Scientist: Which surface of the target does the binder cover? The target is a putative pterin-4-alpha-carbinolamine dehydratase from Antricoccus suffuscus, and the binder is a 70-residue miniprotein.

Target sequence: MWTRAVAPDRSDGSSAGEHNGHMSDSAKTLTPENTSGELKGSAFTHTQNTLQATFDTGDFVGAVEFLNEVMPIAEELNHHPDVEVGYGKIAFTLSSHDVGGVTTRDLGLARRIDEVAHNRQS

Starting binder: QSSTTIKVDVRDEDSRREFFARLQRMIEDGAFSEGHRIRLNFDSGSLSAAERRRLYSLLLQLAAALRRER

A model of the two together, with the target as the first chain:
């Protein structure tokens, strides 16, 4: 007797292309819905008005080397993360304190950090 | 739960010196473990570029010292 897998059929939101008449939001912060596409494939998660990621580095020296690769980029972009360095791990928290949330500056830095992490993998 | 966060005030020379010395001792003695974290508030701490460079420099010196001790 065959058993069919029942996949949920996406009744798509094909009406999503309609432009809403909402007032243009002049706030510069982005919601998790706004960032989900940009974060696809990223180590960063949008949580509590921040972007957060943790990377394994093997040891403390590796964590410091990772940080050393990131911080010149942060200086170039004039946008800096808060960082936690653990034994063999490094965690980044990104936000834009001037607006109290996540902006495209945070996404730009997150993308660069993801590139550093990718280039360090062997 | 044995999570410990070590913080530094990069504006205070005594705090920077104590931070480096404490961290170096913890790593050399094997006291720095998965439960320990160093928090570097480059964004929320409102640090200047000079203060950030000083903090990186301290961490790089520590990493170099630890590599030579292996």

Colleague: It covers an exposed strand and the helix beside it. The binder's second strand pairs with the target's Val83 and Val85, while its second helix lies along the target's helical face, from Phe60 to Glu75. All structures and binding outcomes here are computed, not measured.

Scientist: With that design as the baseline, does changing the binder by L66E favour binding or disfavour it?

Colleague: Neither, the predictions suggest, so Leu66 stays. In the second helix, it packs against the target's Phe60 and Val61, whereas glutamate meets the target's Tyr87. Other helix contacts rearrange, perhaps offsetting the lost hydrophobic packing.

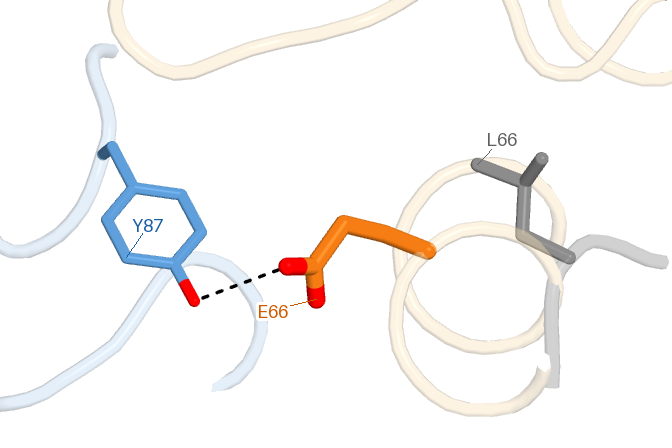
L66E near the target's Tyr87, with the old side chain gray, the new one orange and target residues blue. Throughout, dashed lines are the polar contacts of just the one model drawn; the text goes by what most predictions agree on, which may be fewer bonds.

Scientist: In which direction does R67H push binding?

Colleague: Downward, as modelled. Arg67, in the same helix, packs on the target's Val61 and forms a salt bridge with its Glu65. Histidine only grazes Val61, and is probably too short and too weakly charged to keep the bridge.

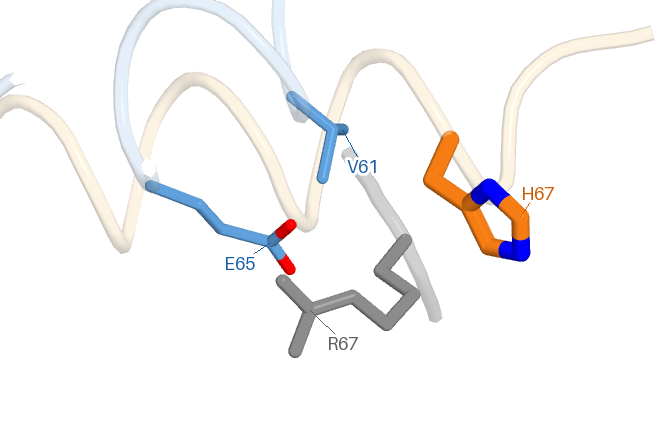
R67H with the target's Val61 and Glu65.

Scientist: Is the N41Y candidate worse at binding than the baseline?

Colleague: Yes, it's predicted to be worse. Asn41, on the pairing strand, hardly reaches the target's Asp82, while tyrosine packs against it. A bulky ring may suit that carboxylate poorly, but the contacts give no clear cause.

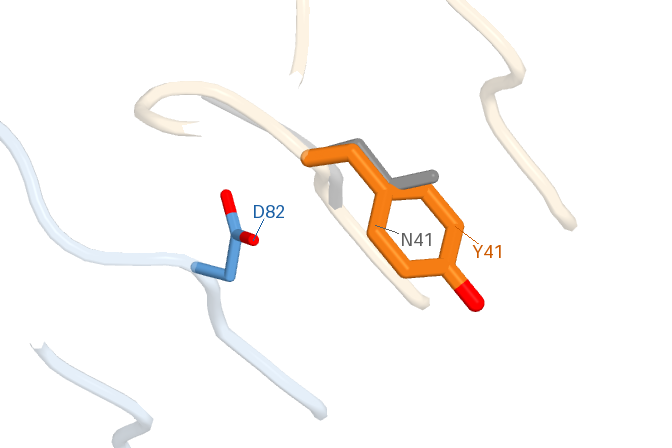
N41Y with the target's Asp82.

Scientist: Do I27Y and R37Y together favour binding or disfavour it?

Colleague: They strongly disfavour it in the prediction, which can't place the binder reliably. Ile27, in the first helix, has no lasting target contact, while Arg37, on the strand, forms a salt bridge with the target's Glu84. Losing that charge could matter, as could disturbing the binder's fold at position 27.

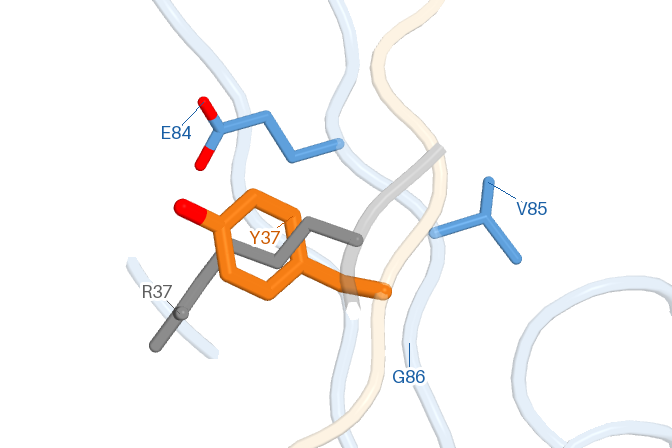
R37Y with the target's Glu84, Val85 and Gly86.

Scientist: Which way does H36S push binding?

Colleague: Sharply upward, by the prediction, and this becomes the baseline. His36, in the loop before the strand, only brushes the target's Val85, Gly86 and Tyr87. Serine packs on the target's Phe60, and the binder's Glu34 now hydrogen-bonds to that residue's backbone, despite lying against the target's like-charged Asp59. The smaller side chain may let the loop settle closer.

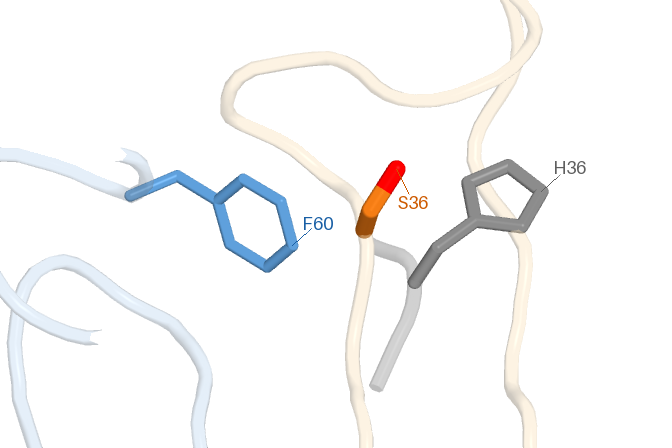
H36S with the target's Phe60.

Scientist: Is the E34A candidate worse at binding than this new baseline?

Colleague: Yes, far worse as computed. Alanine has no lasting contact with the target. It removes the like-charge encounter with the target's Asp59, but also the packing there and the hydrogen bond to Phe60, which apparently count for more.

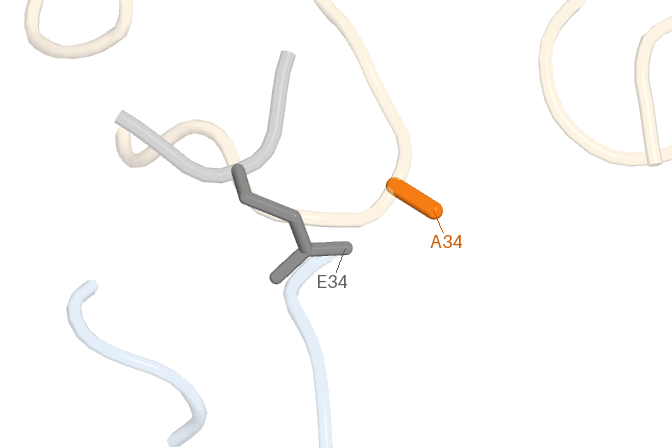
The E34A change in close-up.

Scientist: Do E34M and R39W together favour binding or disfavour it?

Colleague: They're predicted to disfavour it heavily. Methionine only skims the target's Asp59 and lacks glutamate's hydrogen bond. On the strand, tryptophan still packs on the target's Glu84 but cannot replace Arg39's salt bridge. The binder's Phe32 also leaves the target's Phe60. Either change could be responsible.

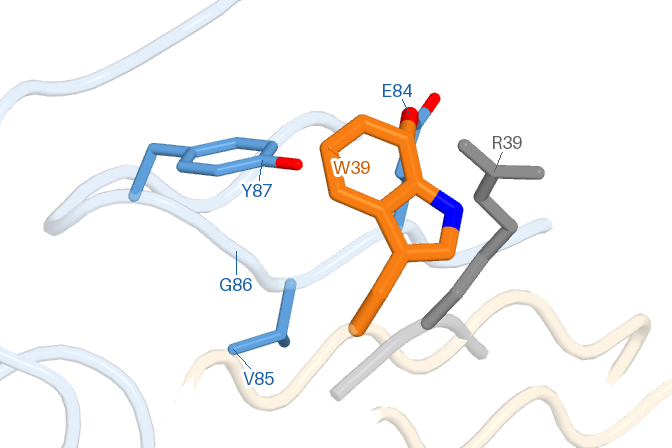
R39W with the target's Glu84, Val85, Gly86 and Tyr87.

Scientist: In which direction does R37A push binding?

Colleague: Steeply downward in the model. In this baseline Arg37 packs on the target's Tyr87, while alanine scarcely reaches the target's strand. The binder's Glu34 loses its contacts too, so the long arginine may help position the preceding loop.

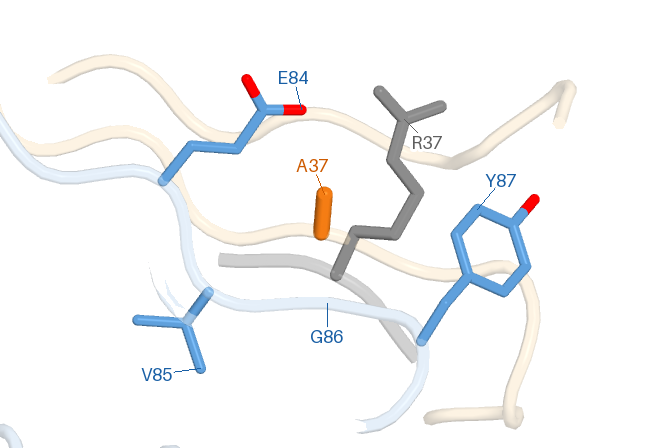
R37A with the target's Glu84, Val85, Gly86 and Tyr87.

Scientist: Is the R39L candidate worse at binding than the baseline?

Colleague: Yes, it's expected to be much worse. Leucine keeps the packing on the target's Glu84 but forfeits the salt bridge, and the binder's Glu34 again lets go. As with tryptophan, hydrophobic contact seems a poor substitute for positive charge here.

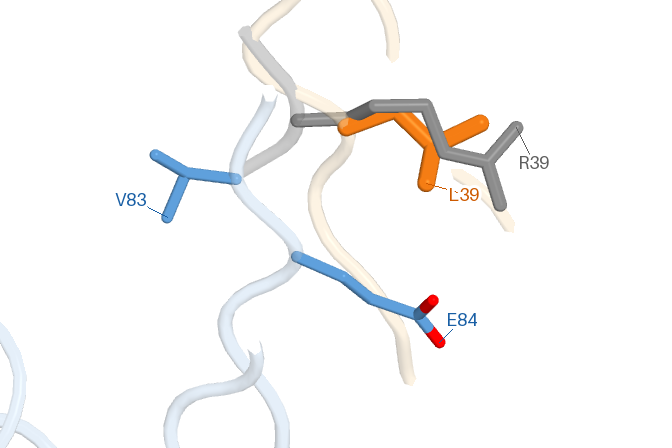
R39L with the target's Val83 and Glu84.

Scientist: Do D43G and L66I together favour binding or disfavour it?

Colleague: They strongly disfavour predicted binding. In the loop after the strand, Asp43 and its glycine replacement both make only faint contact near the target's Asp82 and His97. Isoleucine keeps Leu66's packing on the target's Phe60 but loses Val61, and the binder's Glu34 disengages. Branching near the backbone may suit the helix less well, but neither change is isolated.

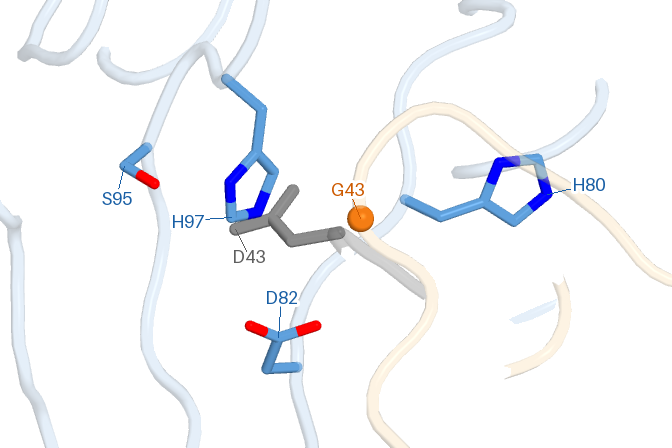
D43G with the target's His80, Asp82, Ser95 and His97.

Scientist: Which way does R52H push binding?

Colleague: Far downward, as computed. Arg52, in the second helix, forms a salt bridge with the target's Glu75 and a hydrogen bond with its His80. Histidine packs on the target's Met71 instead, and the binder's Glu34 shifts to Tyr87 on the target. This site appears to need arginine's reach and charge.

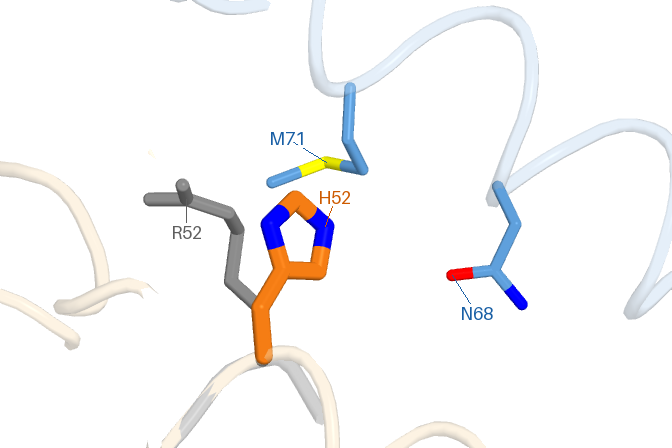
R52H with the target's Asn68 and Met71.

Scientist: Is the candidate with D43G and Y56H worse at binding than the baseline?

Colleague: Yes, far worse in the prediction. Gly43 stays marginal, like the aspartate. Tyr56, in the second helix, spans the target's Asn68, Met71 and Pro72, whereas histidine keeps only Asn68, adding a hydrogen bond there. The binder shifts and its Glu34 contacts go. The smaller ring may support the helix less well, though both changes are in play.

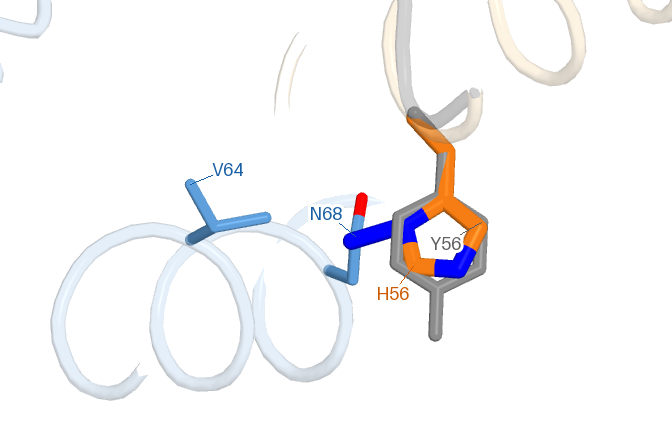
Y56H with the target's Val64 and Asn68.

Scientist: Does E34P favour binding or disfavour it?

Colleague: It's modelled to disfavour it greatly. Proline packs on the target's Tyr87 but loses glutamate's hydrogen bond to Phe60. The binder's Ser36 and Arg37 also lose their packing, which suggests that the rigid residue reshapes the loop.

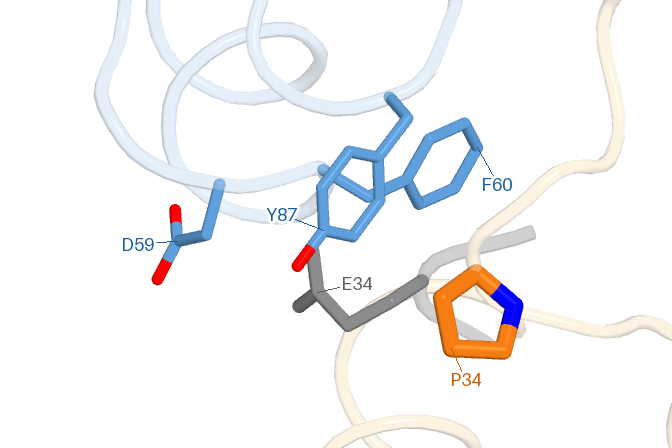
E34P with the target's Asp59, Phe60 and Tyr87.

Scientist: In which direction do I38V and Y56H together push binding?

Colleague: Sharply downward, the predictions say. Ile38 packs on the target's Phe60 and pairs its backbone with Val85, while the shorter valine hardly meets either. His56 keeps the target's Asn68 and Met71 but loses Pro72. Looser strand pairing is a plausible cause, but so is the smaller ring.

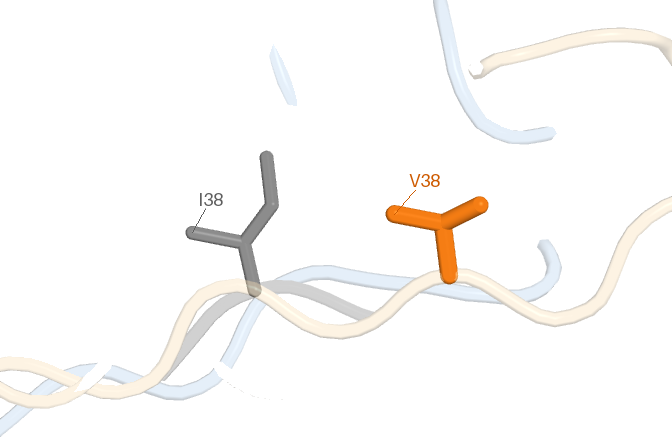
The I38V change in close-up.

Scientist: Is the candidate with S36D and D43G worse at binding than the baseline?

Colleague: No, it's predicted to be better, and it becomes the baseline. Asp36 gives up serine's packing on the target's Phe60 and only brushes Val85 and Gly86. Gly43 makes a backbone hydrogen bond to the target's Asp82, perhaps helped by losing a negative charge beside it. The binder's Arg37 now packs on the target's Glu84, and Glu34 trades Asp59 and Phe60 for the target's Tyr87, so those earlier contacts aren't indispensable. Neither change can take sole credit.

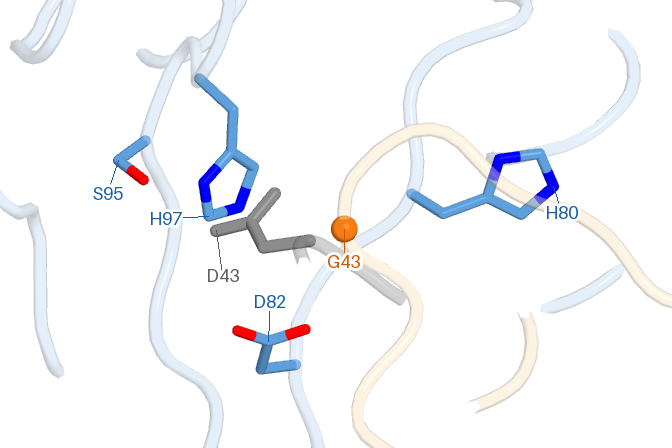
D43G with the target's His80, Asp82, Ser95 and His97.

Scientist: Do G35E and Y56H together favour binding or disfavour it?

Colleague: They disfavour it, as modelled. Neither glycine nor glutamate at loop position 35 holds on to the target. Tyr56 now packs on the target's Val64, Glu65 and Asn68 and hydrogen-bonds to Glu65, while histidine retains only Asn68. That loss could explain it, although replacing glycine may also strain the loop.

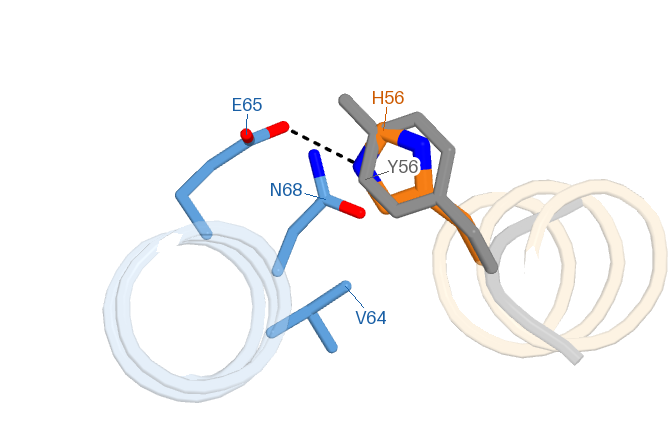
Y56H with the target's Val64, Glu65 and Asn68.

Scientist: Which way do S44G and Y56H together push binding?

Colleague: Downward, by the prediction. At loop position 44, serine and glycine alike just graze the target's His97. His56 again keeps only the target's Asn68. The binder's Gly45 gains a backbone hydrogen bond to the target's His80, but Leu40 loses its packing on the target's Leu67. Every candidate with Y56H falls behind, which points to the histidine, though it never appears alone.

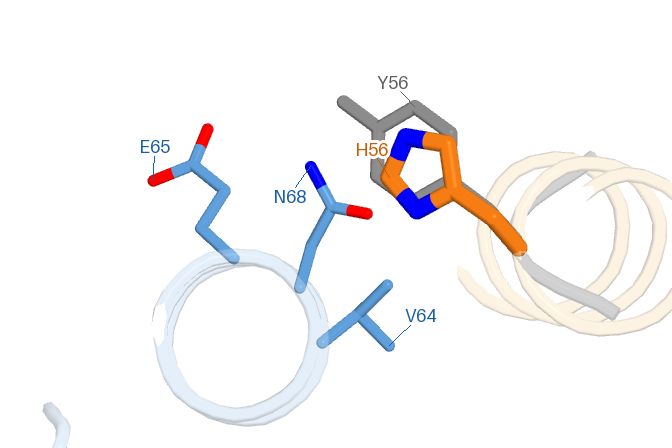
Y56H with the target's Val64, Glu65 and Asn68.

Scientist: Which design comes out best overall?

Colleague: The one with Asp36, reached by way of serine, and Gly43. It's predicted to bind far better than the starting design, with a confidently modelled interface.

Its sequence is: QSSTTIKVDVRDEDSRREFFARLQRMIEDGAFSEGDRIRLNFGSGSLSAAERRRLYSLLLQLAAALRRER

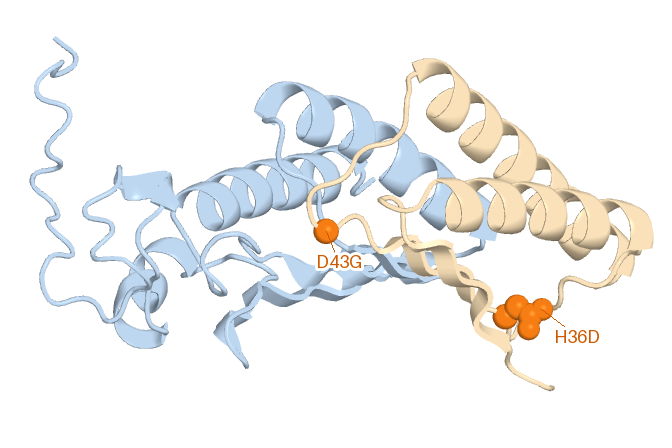
The final complex, with the target pale blue, the binder pale orange and the changes H36D and D43G as orange spheres.

Scientist: So what does this target want from a binder?

Colleague: The predictions favour a strand paired with the target's exposed edge: binder Ile38 with Val85, Leu40 with Val83, and the backbone of Phe42 and Gly43 with Asp82. They favour long, positive side chains at the target's acidic residues, with binder Arg37 and Arg39 at Glu84, and Arg52 at Glu75. Arg67 is also preferred to histidine in the starting design, though its salt bridge is absent from the final interface.

Hydrophobic side chains cover the rest. The binder's Phe32, Ala63 and Leu66 meet the target's Phe60, Leu59 and Leu60 meet its Val64, and Phe42 meets its Met71 and His80. Tyrosine at binder position 56 offers both a broad ring and a hydroxyl to the target's helix. In the binder's loops, the predictions favour glutamate at 34 and serine over histidine at 36, with aspartate at 36 plus glycine at 43 better still.

They argue against replacing the interface arginines with shorter or uncharged residues, putting alanine or proline at 34, or placing tyrosine at 41. Shrinking Ile38 or Tyr56 also looks unwise, though that evidence comes only from combined changes.